The target was a bacterial Lacal_2735 family protein.

Target sequence: MFGWLRRNPKKKLELQYAQKLEAARDAQRNGDIQSFATLTSEAEEILKELDRLAEAAQDDCGQA

Starting nanobody, numbered sequentially along the chain: QVQLVETGGGLVQPGGSLRLSCTASGFSFKFYVMNWVRQAPGKGLEWLSGIGYNPDQTSYADSVKGRFTISRDNAKNTLYLQMNSLQPDDTAVYFCARARTFFISKSIDAFDYWGQGTQVTVSS

Predicted complex (target, then binder):
């Protein structure tokens, strides 16, 4: 049983980011300016969290 | 801390090829639009190519279409520029740059982090 593979918060954020950008592209094609603005704002928040996680991992890897 | 480091520059004869690499750290590389820009001696910055978070989404300046190929390896946090059929006019410092935009844009004003650059010299 590989329970630790099911719990990956970074992977969850990455999936959410991709889904937000695909939805934003759909909103743009449909001329839905409100949804496009909302979805890209949410994508920006996810990307900031992913960058925070990437920066923290870099600090941890400095032990070797 | 965001870092971008270009490598692979050097001296090459006209008609030759080089592959440039840009290694990224300190951010989630695979989700950013990435770009190559060059600066020839005594000239301004020239945008060359960009690649989206989806690696199939690429765009090229007319000056390099058909000769240069942008690609990325997200597992290695590395951006590439394959340069073929190099000519003396391609002599420049080549930079990789991270865009703030979610989709490819050739507007250099949208690039928030830059590498130090790598020199490419095309001469016989």
């Amino acid at each position: 049983m590989f329970g630790w593979l099911r719990r990956n918060p970074k992977k969850k954020l990455e999936l959410q980011y991709a889904q937000k950008l695909e939805a934003a592209r759909d909103a743009q094609r449909n001329g839905d300016i409100q949804s496009f603005a909302t979805l890209t704002s949410e994508a920006e928040e996810i990307l900031k969290e992913l960058d925070r996680l990437a920066e923290a991992a870099q600090d941890d890897c400095g032990q070797a | 801390q965001v870092q971008l480091v270009e490598t692979g520059g050097g001296l090459v004869q006209p008609g030759g090829s080089l592959r440039l690499s840009c290694t990224a750290s300190g951010f989630s590389f695979k989700f950013y639009v990435m770009n190559w820009v060059r600066q020839a001696p005594g000239k301004g910055l020239e945008w060359l190519s960009g690649i989206g978070y989806n690696p199939d989404q690429t765009s090229y300046a007319d000056s390099v279409k058909g000769r240069f190929t942008i690609s990325r390896d997200n597992a290695k946090n590395t951006l590439y520029l394959q340069m073929n059929s190099l000519q003396p006019d391609d002599t420049a410092v080549y930079f990789c740059a991270r865009a703030r935009t979610f989709f490819i844009s050739k507007s250099i004003d949208a690039f928030d982090y830059w590498g130090q650059g790598t020199q490419v010299t095309v001469s016989s």

All structures and binding outcomes here were computed, and none was measured.

The first trial made Gly26Val+Tyr32Phe in CDR1 of the starting binder, the initial template, which had no reliable pose from which to read contacts. With these replacements, the predicted complex fared about as before, and the template was kept. The variant could not be placed reliably either.

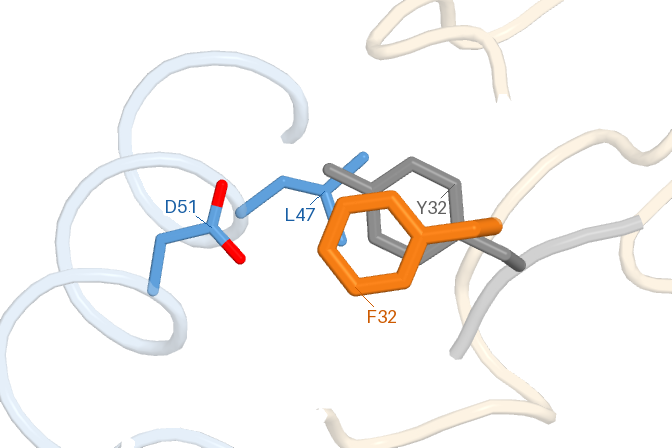
Tyr32Phe near target Leu47 and Asp51, with the old side chain gray, the new one orange and target residues blue, as in all close-ups. In every panel, a dashed line is a polar contact in that particular model; some don't hold up in repeat predictions, and the text doesn't count them.

Trial 2 made Gly26Trp, replacing a glycine with no assignable contacts. When the binder took on this replacement, its predicted engagement was greatly enhanced, and the variant became the template. Trp26 lay against target Glu55, Gln58 and Asp59, with a backbone hydrogen bond to Gln58. Its broad indole ring probably helped anchor CDR1 on this helix.

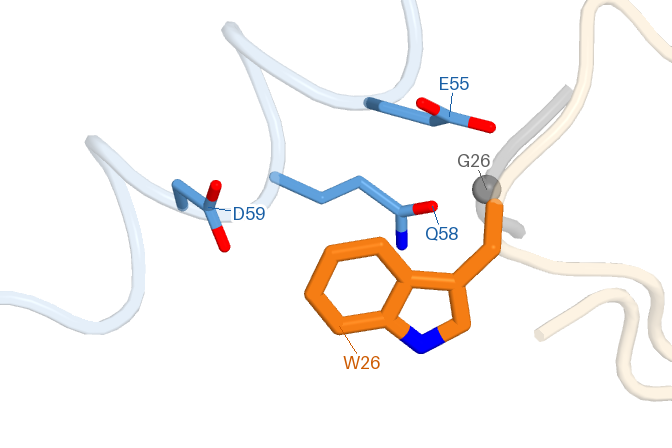
Gly26Trp beside target Glu55, Gln58 and Asp59.

In trial 3, Trp26Ser+Phe31Ile replaced that tryptophan and a CDR1 phenylalanine that touched target Glu14, Tyr17 and Leu50, with a backbone hydrogen bond to Tyr17. The predicted change in binding was a large decrease. No dependable pose remained, perhaps because aromatic surface had been lost, though neither replacement was tested alone.

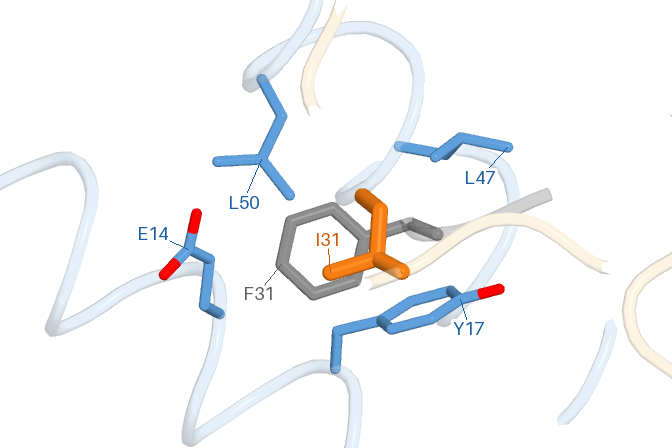
Phe31Ile among target Glu14, Tyr17, Leu47 and Leu50.

Trial 4 made Phe31Lys, exchanging the same ring beside target Glu14, Tyr17 and Leu50. Owing to this replacement, the modelled complex weakened greatly. The binder's placement became uncertain, plausibly because a charged amine was costly to bury against tyrosine and leucine.

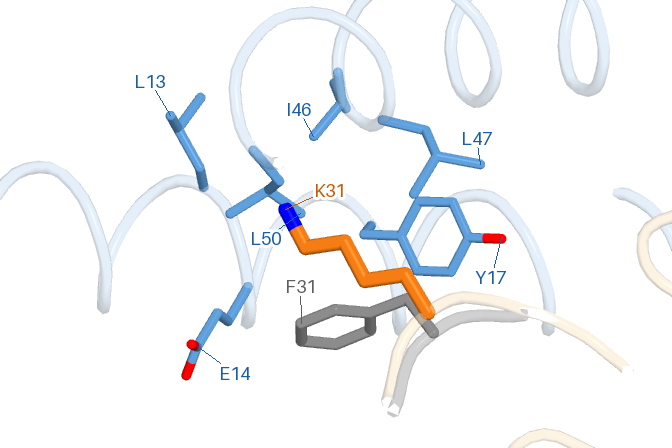
Phe31Lys laid onto the template's pose, near target Glu14, Tyr17, Leu47 and Leu50.

Trial 5, Trp26Met+Phe102Pro, replaced the tryptophan on target Glu55, Gln58 and Asp59 and a CDR3 ring nestled among target Tyr17, Leu21, Thr40, Ala43 and Glu44. With this pair, the binder's expected engagement was severely impaired. It had no settled pose. Proline may have distorted CDR3, but its effect could not be separated from the loss of Trp26.

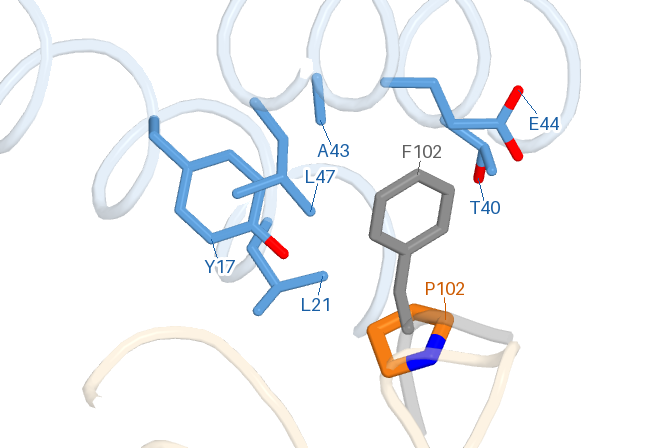
Phe102Pro with target Tyr17, Leu21, Thr40, Ala43 and Glu44.

Trial 6 made Phe103Trp in CDR3, where phenylalanine rested on target Leu21, Arg25 and Phe36. The computed effect on binding was an increase, and this variant became the template. Trp103 kept those partners and added target Ala24 and Thr40. Fuller coverage by the larger ring apparently outweighed the loss of hydrogen bonds from binder Ser28 to target Asp51 and from binder Gln57 to target Arg25.

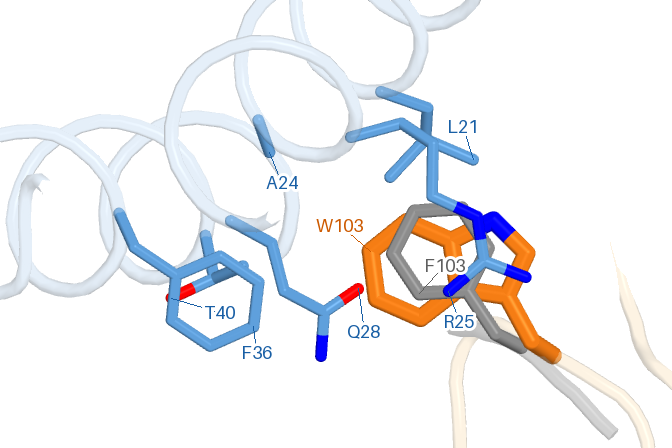
Phe103Trp against target Leu21, Ala24, Arg25, Phe36 and Thr40.

In trial 7, Phe27Arg replaced a CDR1 residue that only grazed target Asp51 and Ala54. As a result, the predicted complex weakened sharply. It lacked a trustworthy pose, which such faint contacts did not explain. Phe27 may instead have supported the loop's own fold.

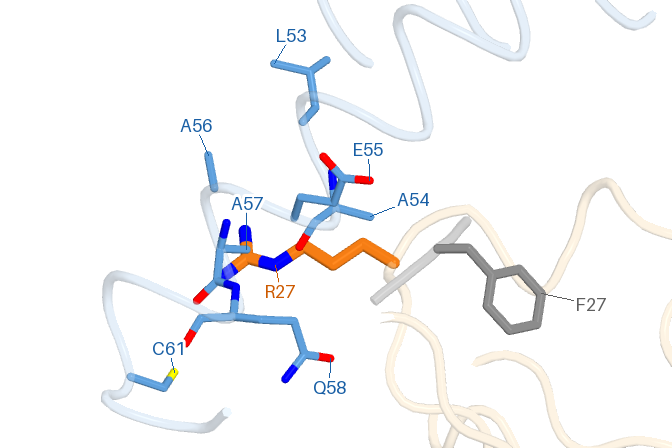
Phe27Arg laid onto the template's pose, near target Ala54, Glu55 and Gln58.

Trial 8 made Phe102Ile at the ring contacting target Tyr17, Leu21, Thr40, Ala43 and Glu44. Once the binder carried it, predicted engagement was greatly impaired. Isoleucine kept all those partners except Ala43. Binder Trp103 gained a hydrogen bond to target Thr40, but Trp26 lost its bond to target Gln58 and contact with Asp59, and binder Ser28 left target Leu50. The branched side chain may have shifted how the whole binder sat.

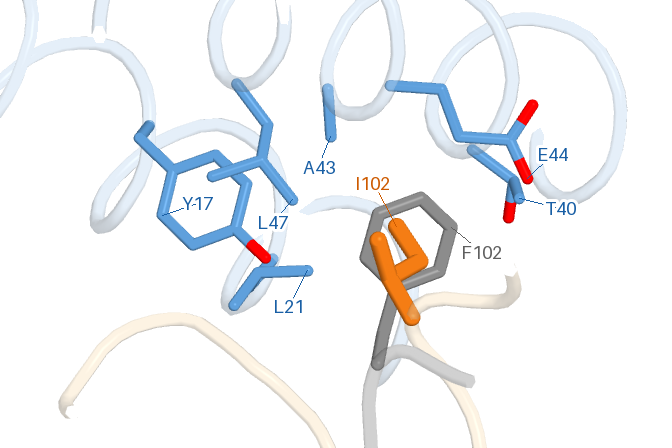
Phe102Ile among target Tyr17, Leu21, Thr40, Ala43 and Glu44.

Trial 9, Trp103Gln, replaced the indole covering target Leu21, Ala24, Arg25, Phe36 and Thr40. Predicted binding showed a large decrease. No reliable placement emerged, suggesting that a smaller, polar amide could not cover this largely nonpolar patch.

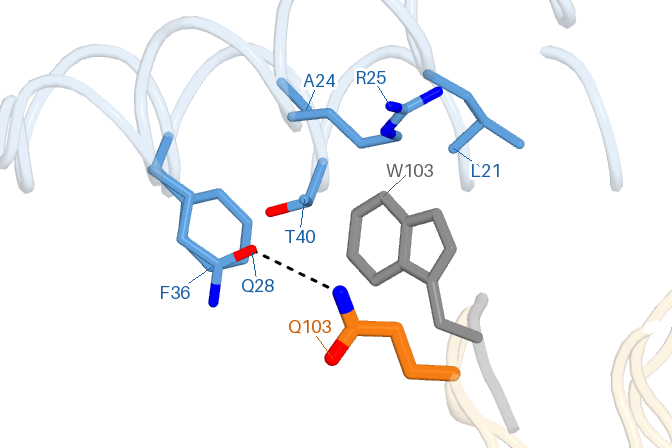
Trp103Gln with target Leu21, Ala24, Arg25, Phe36 and Thr40.

Trial 10 made Phe102Asn, where the ring bridged target Tyr17 and Leu21 and the helix bearing Thr40. Owing to this replacement, the computed complex became far weaker. Asparagine merely brushed Tyr17 and Leu21, and binder Trp103 came away from target Ala24, Arg25 and Phe36, although binder Ser28 regained its hydrogen bond to target Asp51. The short polar residue probably left its neighbour unsupported.

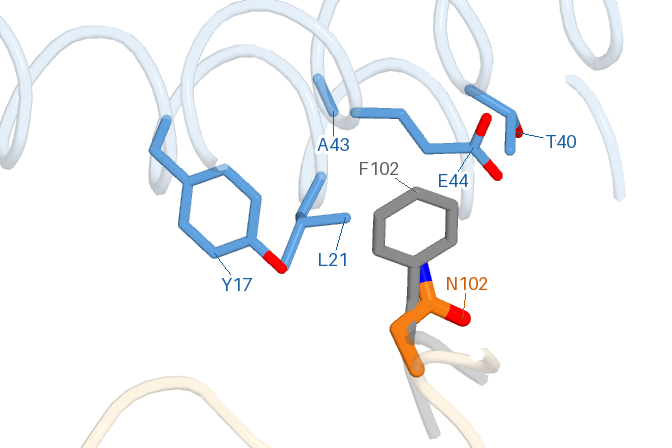
Phe102Asn near target Tyr17, Leu21, Thr40, Ala43 and Glu44.

In trial 11, Lys30Arg+Tyr32Ala replaced a CDR1 lysine salt-bridged to target Glu14 and a tyrosine that lay on target Leu47 and Asp51, hydrogen-bonding to the latter. When the binder took on both, its expected engagement fell steeply. Arg30 hardly met Glu14, Ala32 made no lasting contact, and Trp26 lost its backbone bond to target Gln58. Either replacement could have been responsible.

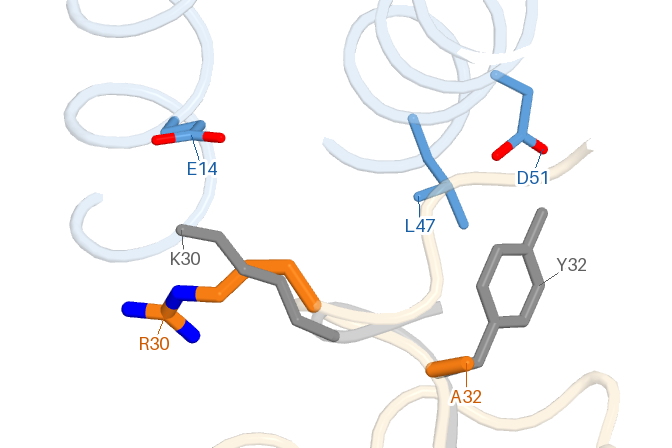
Lys30Arg+Tyr32Ala beside target Glu14, Leu47 and Asp51.

Trial 12 made Phe102Ser, again at the ring between target Tyr17, Leu21, Thr40, Ala43 and Glu44. The modelled change in binding was a large decrease. The pose became uncertain, probably because serine was too small and polar to fill the site.

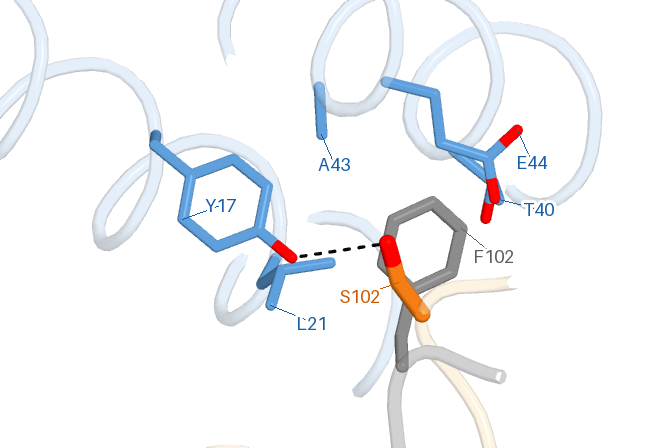
Phe102Ser with target Tyr17, Leu21, Thr40, Ala43 and Glu44.

Trial 13, Phe102Met, exchanged the same ring in the same cleft between the target's helices. Because of it, the predicted complex weakened greatly. Methionine retained target Leu21, Thr40, Ala43 and Glu44 but missed Tyr17. Binder Trp103 lost target Ala24, while binder Ser28 gained a hydrogen bond to target Asp51. A flexible hydrophobic chain seemed a poor substitute for a flat ring here.

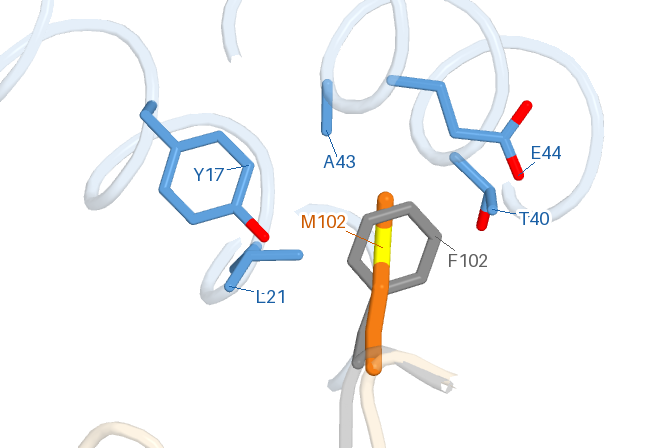
Phe102Met among target Tyr17, Leu21, Thr40, Ala43 and Glu44.

Trial 14 made Ser28Gly+Phe102Trp, replacing that ring and a CDR1 serine that touched target Leu50 and had a backbone hydrogen bond to Asp51. With both in place, predicted engagement was severely impaired. Gly28 kept only the backbone bond. Trp102 hydrogen-bonded to target Thr40 and lay on Leu21, Ala24, Arg25 and Phe36, while binder Trp103 lost Ala24 and Arg25. Binder Phe31 and Tyr53 gained contact with target Leu47 and Tyr17, respectively. The adjacent tryptophans probably competed for one patch, though glycine may also have loosened CDR1.

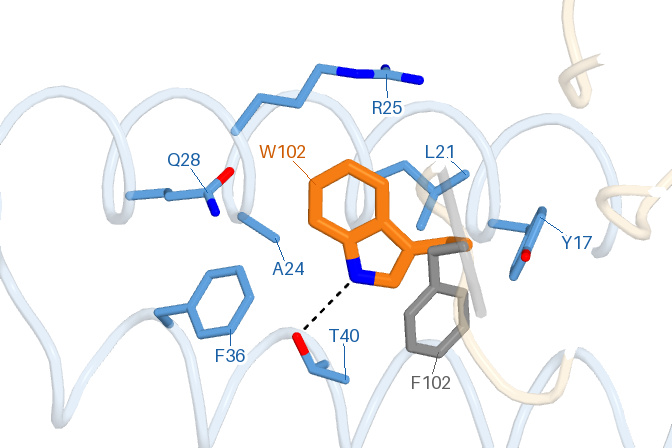
Phe102Trp near target Leu21, Ala24, Arg25, Phe36 and Thr40.

In trial 15, Lys30Trp replaced the lysine paired with target Glu14. The computed effect on binding was a decrease. Tryptophan found no steady partner, so the cost likely came from losing the salt bridge.

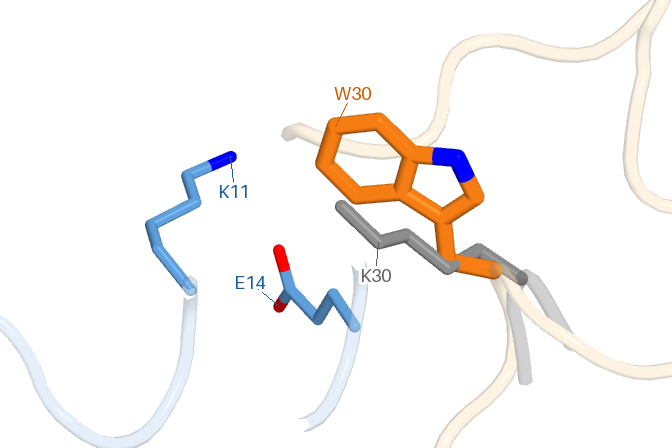
Lys30Trp beside target Lys11 and Glu14.

Trial 16, Ser28Ala+Phe31Met, replaced the serine at target Leu50 and Asp51 and the ring on target Glu14, Tyr17 and Leu50. Owing to this pair, the predicted complex strengthened, and the variant became the template. Ala28 preserved the serine's contacts. Met31 lost the backbone bond to Tyr17 but kept the ring's packing partners and added target Leu47, while binder Lys30 settled against Glu14. Flexible methionine may have fitted this surface more closely, although neither replacement could be credited alone.

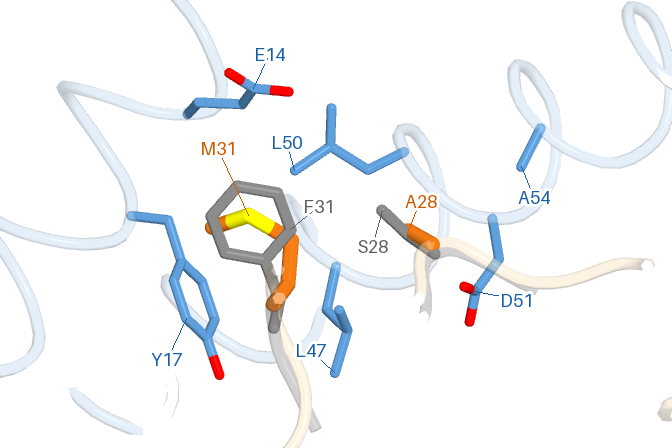
Ser28Ala+Phe31Met with target Glu14, Tyr17, Leu47, Leu50 and Asp51.

Trial 17 made Phe27Tyr+Tyr53Met, where the phenylalanine skimmed target Asp51 and Ala54 and the CDR2 tyrosine rested on target Tyr17, Ala18 and Leu21. When the binder took on these replacements, its expected engagement dropped sharply. No dependable pose was found. Lost aromatic packing at position 53, a poorly accommodated hydroxyl at 27, or both could have been the cause.

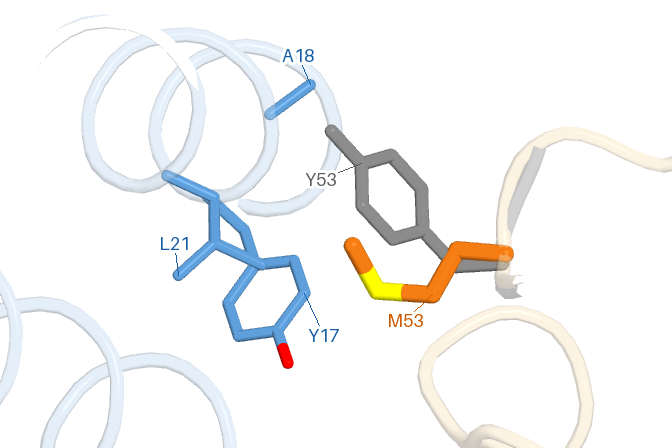
Tyr53Met laid onto the template's pose, near target Tyr17, Ala18 and Leu21.

Trial 18, Tyr32Ile, replaced the tyrosine that touched target Leu47 and hydrogen-bonded to Asp51. The predicted change in binding was a large decrease. Isoleucine reached only Leu47, and binder Met31 lost its own contact with that leucine. The position seemed to need tyrosine's reach and hydroxyl as well as nonpolar bulk.

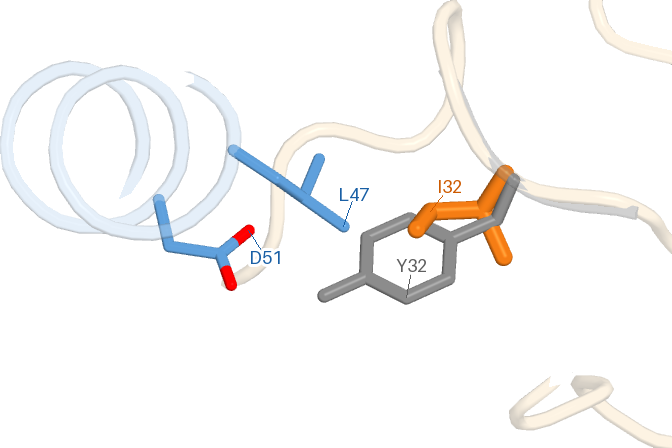
Tyr32Ile beside target Leu47 and Asp51.

The best design overall came from trial 16 and carried Gly26Trp+Ser28Ala+Phe31Met+Phe103Trp. It ranked far above the start in predicted binding, and its interface was modelled with confidence.

Final sequence: QVQLVETGGGLVQPGGSLRLSCTASWFAFKMYVMNWVRQAPGKGLEWLSGIGYNPDQTSYADSVKGRFTISRDNAKNTLYLQMNSLQPDDTAVYFCARARTFWISKSIDAFDYWGQGTQVTVSS

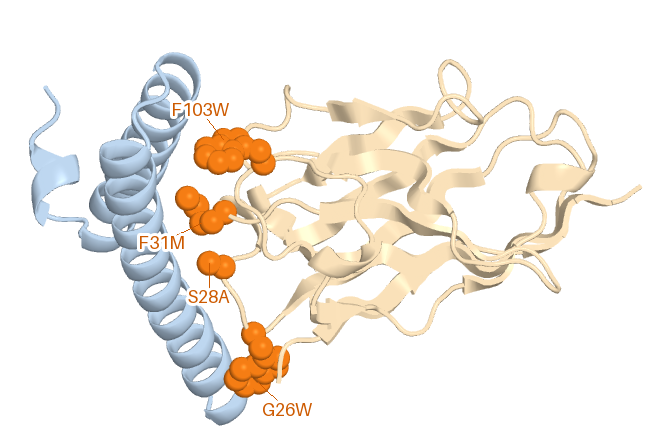
The whole final complex, with the target pale blue, the binder pale orange and side chains that differ from the start as orange spheres.

Against this helical target, the predictions favored aromatic anchors in all three binder loops. In CDR3, position 102 needed phenylalanine among target Tyr17, Leu21, Thr40, Ala43 and Glu44, and 103 did best with tryptophan over target Leu21, Ala24, Arg25 and Phe36. In CDR2, Tyr53 covered target Tyr17, Ala18 and Leu21, though it was never varied alone.

In CDR1, the models preferred Trp26 against target Gln58 and Asp59, Lys30 paired with target Glu14 despite the target's nearby Lys11, and Tyr32 hydrogen-bonded to target Asp51. Small Ala28 and hydrophobic Met31 were favored together around target Leu50. The predictions argued against polar residues at binder positions 102 and 103, aliphatic substitutes at 32 and 102, positive charges at 27 and 31, and giving up the salt bridge at 30.